Researcher: The target is a bacterial cysteine-rich CPCC protein, possibly just one domain of it: MFYPCPCCGYLTRIEEEHGTYGICPVCYWEDDELQYREPDLPGGANDESLNEARVHFKKCGACAPMFVNDVRKPLPDEIPINNKK

The starting nanobody, numbered sequentially along its chain, is: QVQLVESGGGSVQAGGSLRLSCVASGDTDDIIFMGWFRQAPGKEREGVAALIVALETGYYADSVKGRFTVSLDNAKNTVYLQMNSLKPEDTALYYCAALSYESIITNPSGEFAYWGQGTQVTVSA

Folding the sequences together gives this model.
Amino acid sequence: MFYPCPCCGYLTRIEEEHGTYGICPVCYWEDDELQYREPDLPGGANDESLNEARVHFKKCGACAPMFVNDVRKPLPDEIPINNKK
Amino acid sequence: QVQLVESGGGSVQAGGSLRLSCVASGDTDDIIFMGWFRQAPGKEREGVAALIVALETGYYADSVKGRFTVSLDNAKNTVYLQMNSLKPEDTALYYCAALSYESIITNPSGEFAYWGQGTQVTVSA
């Protein structure tokens, strides 16, 4: 019933549709539909573009360095291996 | 598109070890998770281990935790599953699978979209 975050890939989204402005608790990416559709676009709900956020996540575990102390580890149900068919 | 090829399966006595390999090709920079699944005869396919590629962090099913280790060799686009202290219950067809940024778009439920053909692991008592 959960859906993957476009930044980190963990199953943290409740709704299938993008553009809910929900914040991923694992990487802090905010669900901005335009930044999802245009992954190089900065300056939306997130200052960084989706592609920049993906690079930051690889380096520090958050969509931007300012959030490294705000994120949490994924819950078991947020890891794709546990929700497979 | 991502293609996955497993190898390393075989037969071993209980308590033994095997190392499975999964070579990825194609759009490998797009991969978020690599995972290992298994299916024993008459049972549903179950997740065994997954690795989030960006952080090289592994996750494991409770039944294999402490015995199996997933790892990545980025230079070879290869994910390994080191299986130690094998039990007869580990007997199954093991599949490598991948989740990519592109597959999230086409499969929004977050299902693994790319699968290998599987490699057999048989553990005798």

Where does it sit?

Modeller: On the target's loop from Pro4 to Tyr10, the helical residues Arg54, Phe57 and Lys58, and a loop bearing Pro74, Ile79, Pro80 and Ile81. All structures and effects here are computed predictions, unconfirmed by experiment.

Researcher: What does arginine in place of the binder's Tyr59, in CDR2, do?

Modeller: It is predicted to impair binding severely. Tyr59 hydrogen-bonds to the target's Tyr10 and rests against that ring, Pro74 and Ile79. The mutant cannot be placed reliably, but a flexible, charged side chain probably suits this hydrophobic patch poorly.

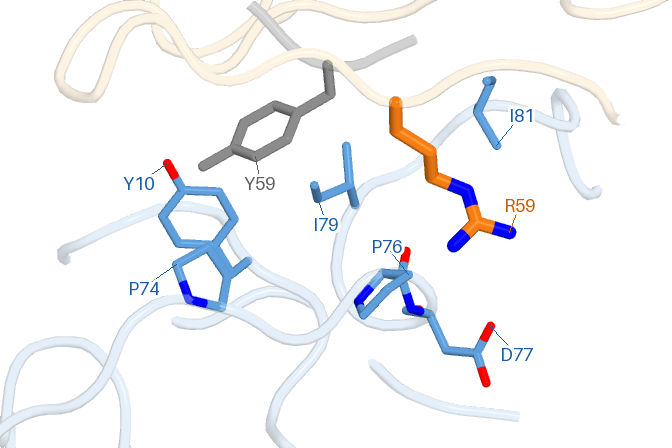
Arginine (orange) in place of Tyr59 (gray), with target residues including Tyr10, Pro74 and Ile79 in blue. These views use one predicted model apiece and draw its polar contacts as dashes; the description keeps to bonds found in a majority of the models.

Researcher: And arginine in place of both Tyr101 and Gly110, in CDR3?

Modeller: The calculation strongly disfavors the pair. Tyr101 lies against the target's Arg54 and hydrogen-bonds to the Cys7 backbone, while Gly110 grazes Pro4, Leu11 and Pro80. With no trustworthy pose for the mutant, charge repulsion and crowding are only guesses, and neither swap can be singled out.

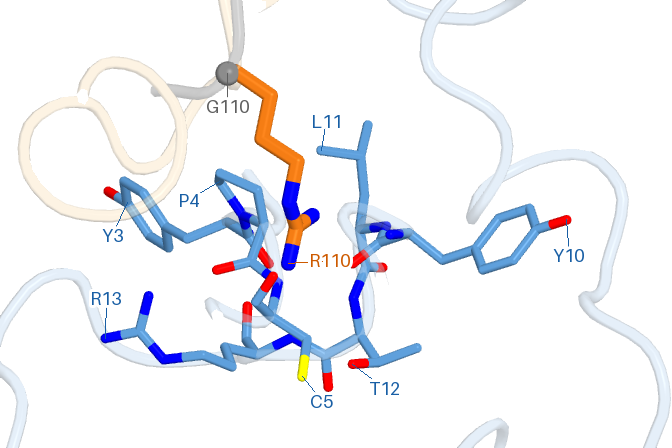
Arginine in place of Gly110, overlaid on the earlier pose, near target Pro4, Tyr10 and Leu11.

Researcher: Methionine in place of Phe33, in CDR1?

Modeller: The predicted effect is strongly negative. Phe33 spans the target's Gly9, Tyr10 and Pro80, whereas the mutant's position is uncertain. Methionine is also hydrophobic, so the flat, rigid ring may be what matters.

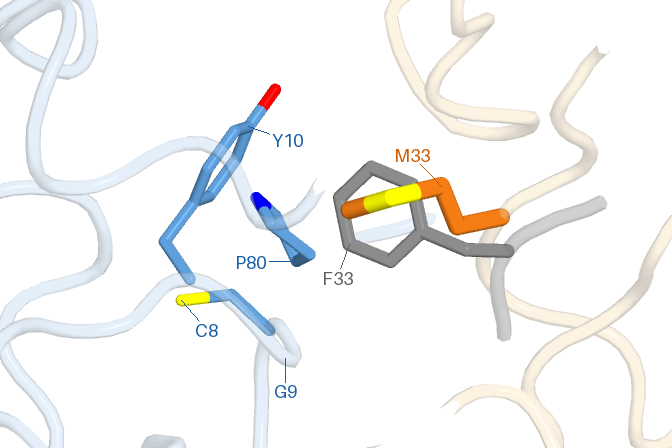
Methionine in place of Phe33, near target Gly9, Tyr10 and Pro80.

Researcher: Lysine in place of Thr106, in CDR3?

Modeller: That is predicted to be harmful. Neither residue touches the target consistently, so contacts don't explain it.

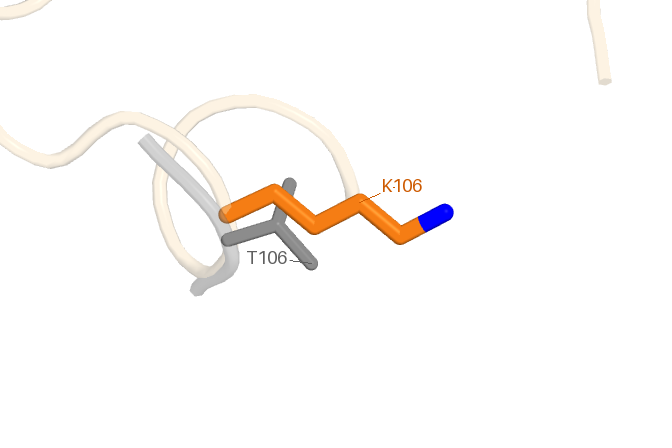
Lysine in place of Thr106, with no target residue close enough to draw.

Researcher: What about histidine in place of Ile52, in CDR2, with glycine in place of Pro108, in CDR3?

Modeller: This mutant is predicted to improve binding greatly and becomes the best design so far. Like isoleucine, His52 sits against the target's Tyr10 and Phe57, but its polar ring also hydrogen-bonds to the Cys8 backbone. Pro108 touched the target's Glu16; Gly108 only brushes Tyr3 and Pro4. The binder's Ile105 now meets the target's Tyr36, while Ala54 leaves Phe57 and Tyr101 loses its bond to Cys7. The new hydrogen bond or a more flexible CDR3 could be responsible.

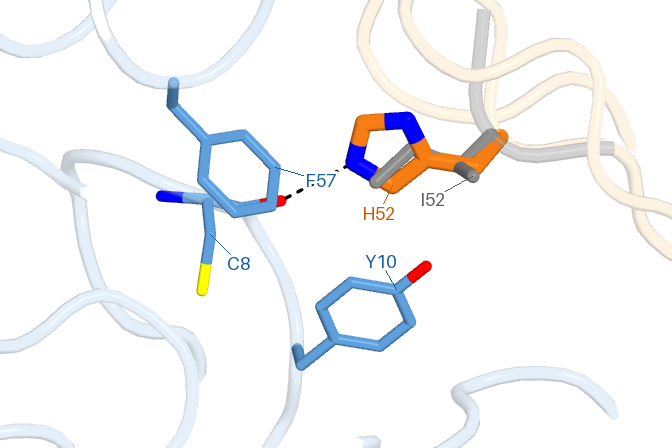
Histidine in place of Ile52, near target Cys8, Tyr10 and Phe57.

Researcher: On that design, tyrosine in place of Ile105, in CDR3?

Modeller: The calculation favors it, making this the best design so far. Tyr105 keeps the contact with the target's Tyr36, although the backbone hydrogen bond from position 105 disappears. A broad aromatic face may fit against Tyr36 well enough to outweigh that.

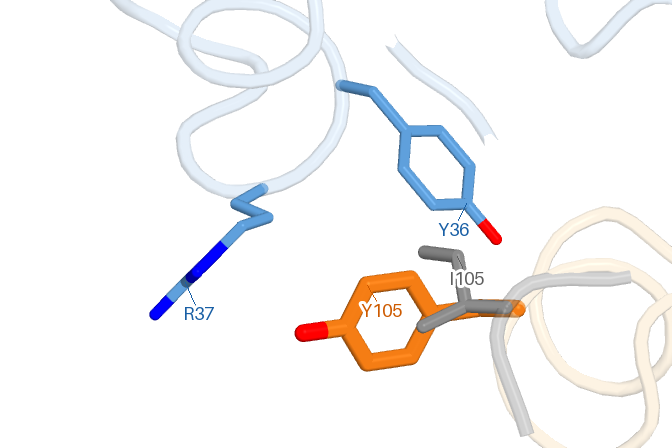
Tyrosine in place of Ile105, near target Tyr36 and Arg37.

Researcher: Glycine in place of Ala113, also in CDR3?

Modeller: It is predicted to be harmless but brings no gain, so alanine stays. Neither has a lasting contact with the target.

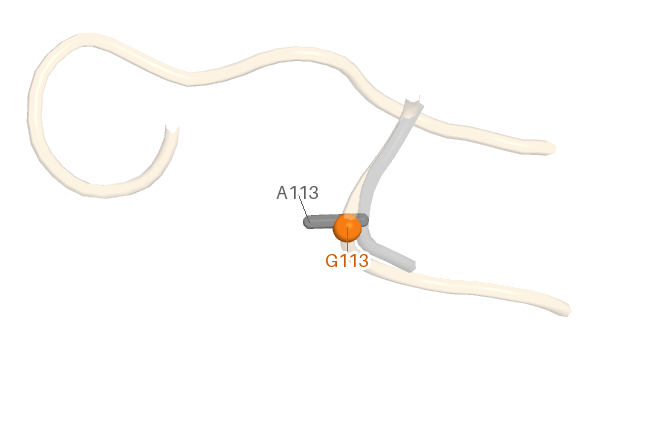
Glycine in place of Ala113, with no target residue close enough to draw.

Researcher: Phenylalanine in place of Ile104, in the same loop?

Modeller: The predicted effect is negative. Ile104 rests on the target's Pro4. Phe104 reaches Pro6 too, and both its backbone and the binder's Tyr105 gain hydrogen bonds to the target's Tyr36. These added contacts don't account for the decline.

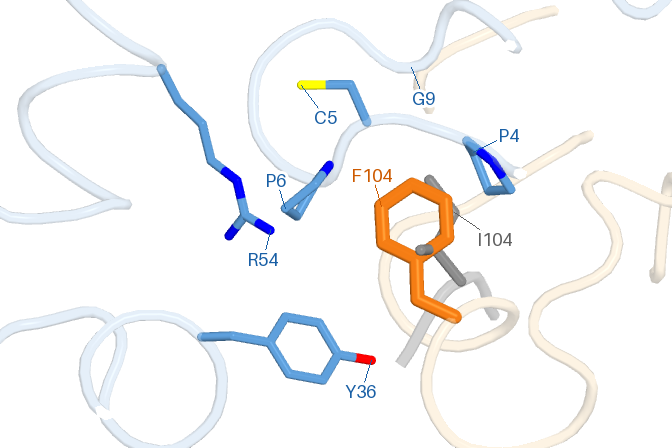
Phenylalanine in place of Ile104, near target Pro4, Pro6 and Tyr36.

Researcher: Glycine in place of Tyr101?

Modeller: That swap is predicted to be very harmful. The tyrosine lies along the target's Arg54, which glycine scarcely reaches, and the binder's Tyr59 loses Pro74. The binder's Asp30 gains a salt bridge to Arg54, and Ile104 picks up Pro6 and a backbone bond to Tyr36, but these apparently cannot replace a ring against arginine.

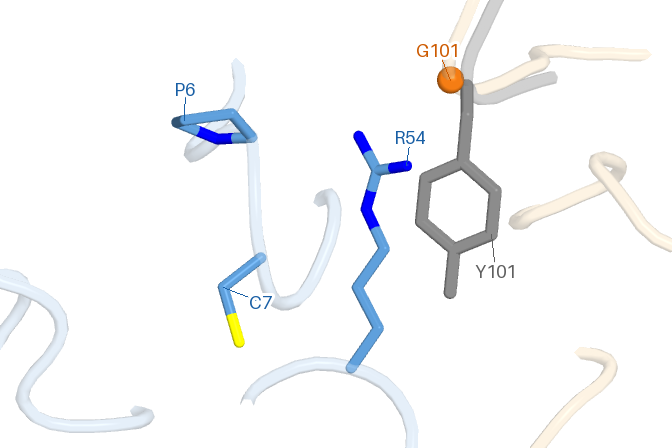
Glycine in place of Tyr101, near target Pro6, Cys7 and Arg54.

Researcher: Glycine in place of His52, plus tyrosine in place of Ala54, both in CDR2?

Modeller: The predicted effect is neutral, and the pair is not kept. Gly52 gives up the target's Cys8 and Phe57 and barely reaches Tyr10, while Tyr54 adds Phe57 to alanine's contact with Lys58. Elsewhere, the binder's Tyr59 loses Tyr10 and Ile32 loses Gly9, but its Asp29, Phe33 and Phe37 gain Lys58, Ile79 and Ile81, respectively. Gains may be offsetting losses.

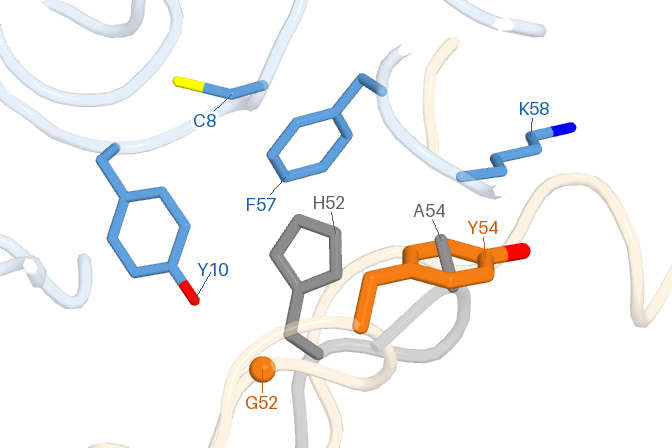
Glycine in place of His52 and tyrosine in place of Ala54, near target Cys8, Tyr10, Phe57 and Lys58.

Researcher: What does lysine in place of Thr106 do on the best design so far?

Modeller: Here it is predicted to be helpful, and it is carried forward. Again, neither residue has a stable target contact. The earlier mutant lacked His52, Tyr105 and Gly108, so the reversal may reflect a changed CDR3 shape, though contacts cannot settle that.

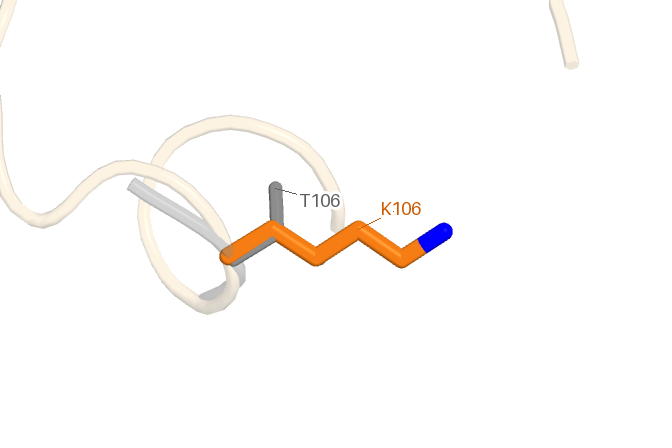
Lysine in place of Thr106, with no target residue near enough to show.

Researcher: Proline in place of Tyr105?

Modeller: Predicted binding is badly impaired. Tyr105 leans on the target's Tyr36, while proline only skims Tyr36 and His18. It offers less surface and may also distort the loop's backbone.

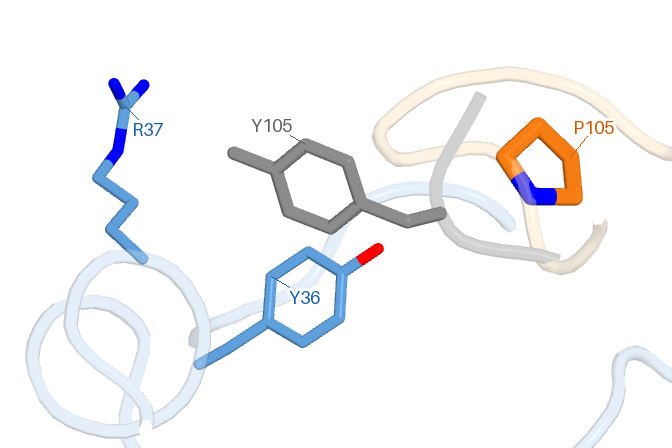
Proline in place of Tyr105, near target Tyr36 and Arg37.

Researcher: Phenylalanine in place of His52?

Modeller: It is strongly disfavored by the calculation. The ring still meets the target's Tyr10 and Phe57 but cannot hydrogen-bond to Cys8. The binder's Leu55 also loses Phe57, while Tyr101 gains Lys58. Since the mutant with Gly52 and Tyr54 holds level without that bond, nonpolar bulk beside the target's backbone may be part of the cost.

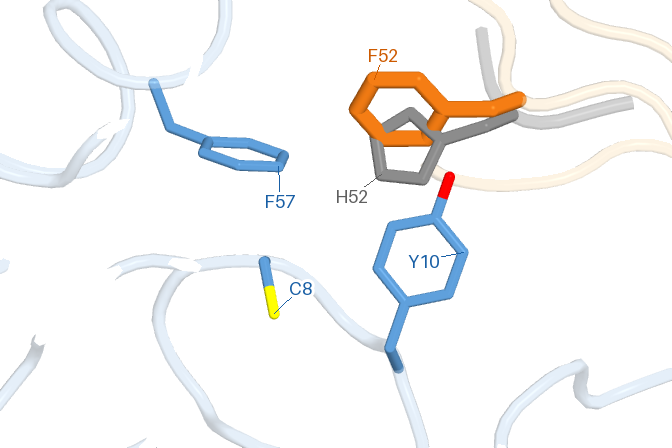
Phenylalanine in place of His52, near target Cys8, Tyr10 and Phe57.

Researcher: Leucine in place of Tyr59?

Modeller: The predicted effect is sharply negative. Leucine keeps the target's Ile79 but loses Pro74 and Tyr10, hydrogen bond included, though the binder's Phe37 gains Ile81. Taken with the arginine mutant, this suggests the patch needs tyrosine's reach and ring, and perhaps its hydroxyl.

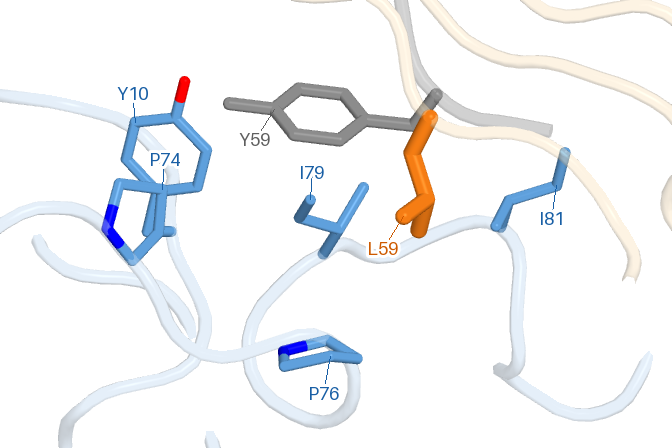
Leucine in place of Tyr59, near target Tyr10, Pro74 and Ile79.

Researcher: Tryptophan in place of Ile32, in CDR1, with valine in place of Ser109, in CDR3?

Modeller: Together they are predicted to impair binding heavily. Trp32 adds the target's Pro6 to isoleucine's contact with Gly9. Ser109 grazed Pro4, whereas Val109 presses on Tyr3, and the binder's His52 loses Phe57. The extra bulk may shift the nanobody, but either swap could be the cause.

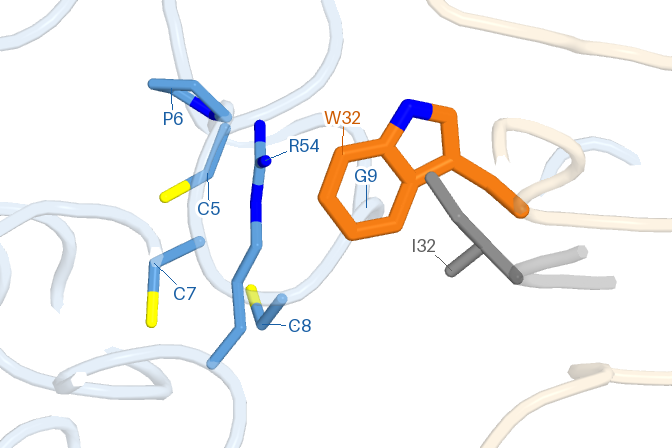
Tryptophan in place of Ile32, near target Pro6 and Gly9.

Researcher: Glutamate in place of Phe33?

Modeller: The calculation disfavors it by a wide margin. Glu33 keeps the target's Pro80 but loses Gly9 and Tyr10. The binder's Phe37, Ala54 and Tyr101 gain Ile81, Phe57 and a bond to the Cys7 backbone, respectively, without making up for it. As with methionine, the missing ring is the likely cause, and burying a charge may add to it.

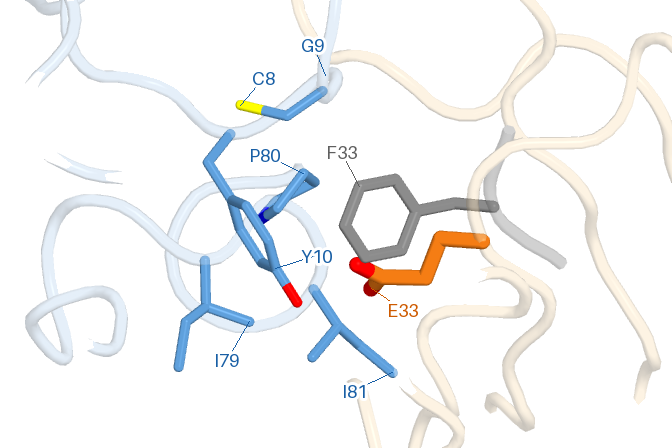
Glutamate in place of Phe33, near target Gly9, Tyr10 and Pro80.

Researcher: Which design is best overall?

Modeller: The one carrying His52, Tyr105, Lys106 and Gly108, with a confidently modelled interface and far better predicted binding than the start: QVQLVESGGGSVQAGGSLRLSCVASGDTDDIIFMGWFRQAPGKEREGVAALHVALETGYYADSVKGRFTVSLDNAKNTVYLQMNSLKPEDTALYYCAALSYESIYKNGSGEFAYWGQGTQVTVSA

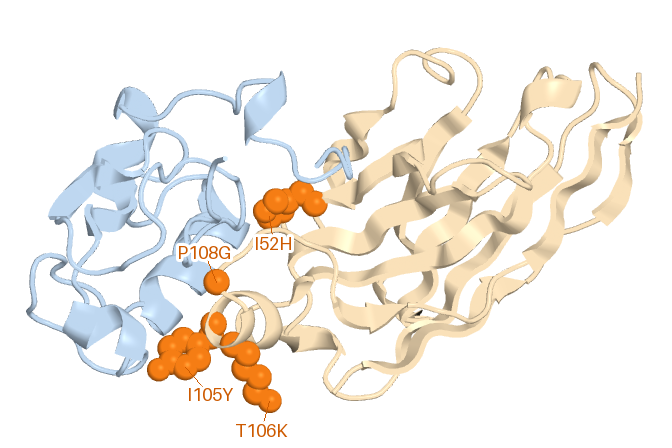
The final complex, with the target pale blue, the binder pale orange and the changed side chains as orange spheres.

Researcher: So what does this target want from a binder?

Modeller: The predictions favor aromatic side chains at well-defined spots: the binder's Phe33 across Gly9, Tyr10 and Pro80; Tyr59 against Tyr10, Pro74 and Ile79; Tyr101 along Arg54; and Tyr105 on Tyr36. At binder position 52 they favor histidine, a ring that can also hydrogen-bond to the Cys8 backbone. The binder's Leu55, Leu99 and Phe112 add hydrophobic support, though no mutant tests them. Gly108 is favored only as part of a pair, and Lys106 only in the later background.

The predictions argue against trading those rings for charged, small or aliphatic residues on their own, against phenylalanine at 52 or 104, and against enlarging 32 and 109 together. On this surface, extra contacts do not reliably mean better predicted binding.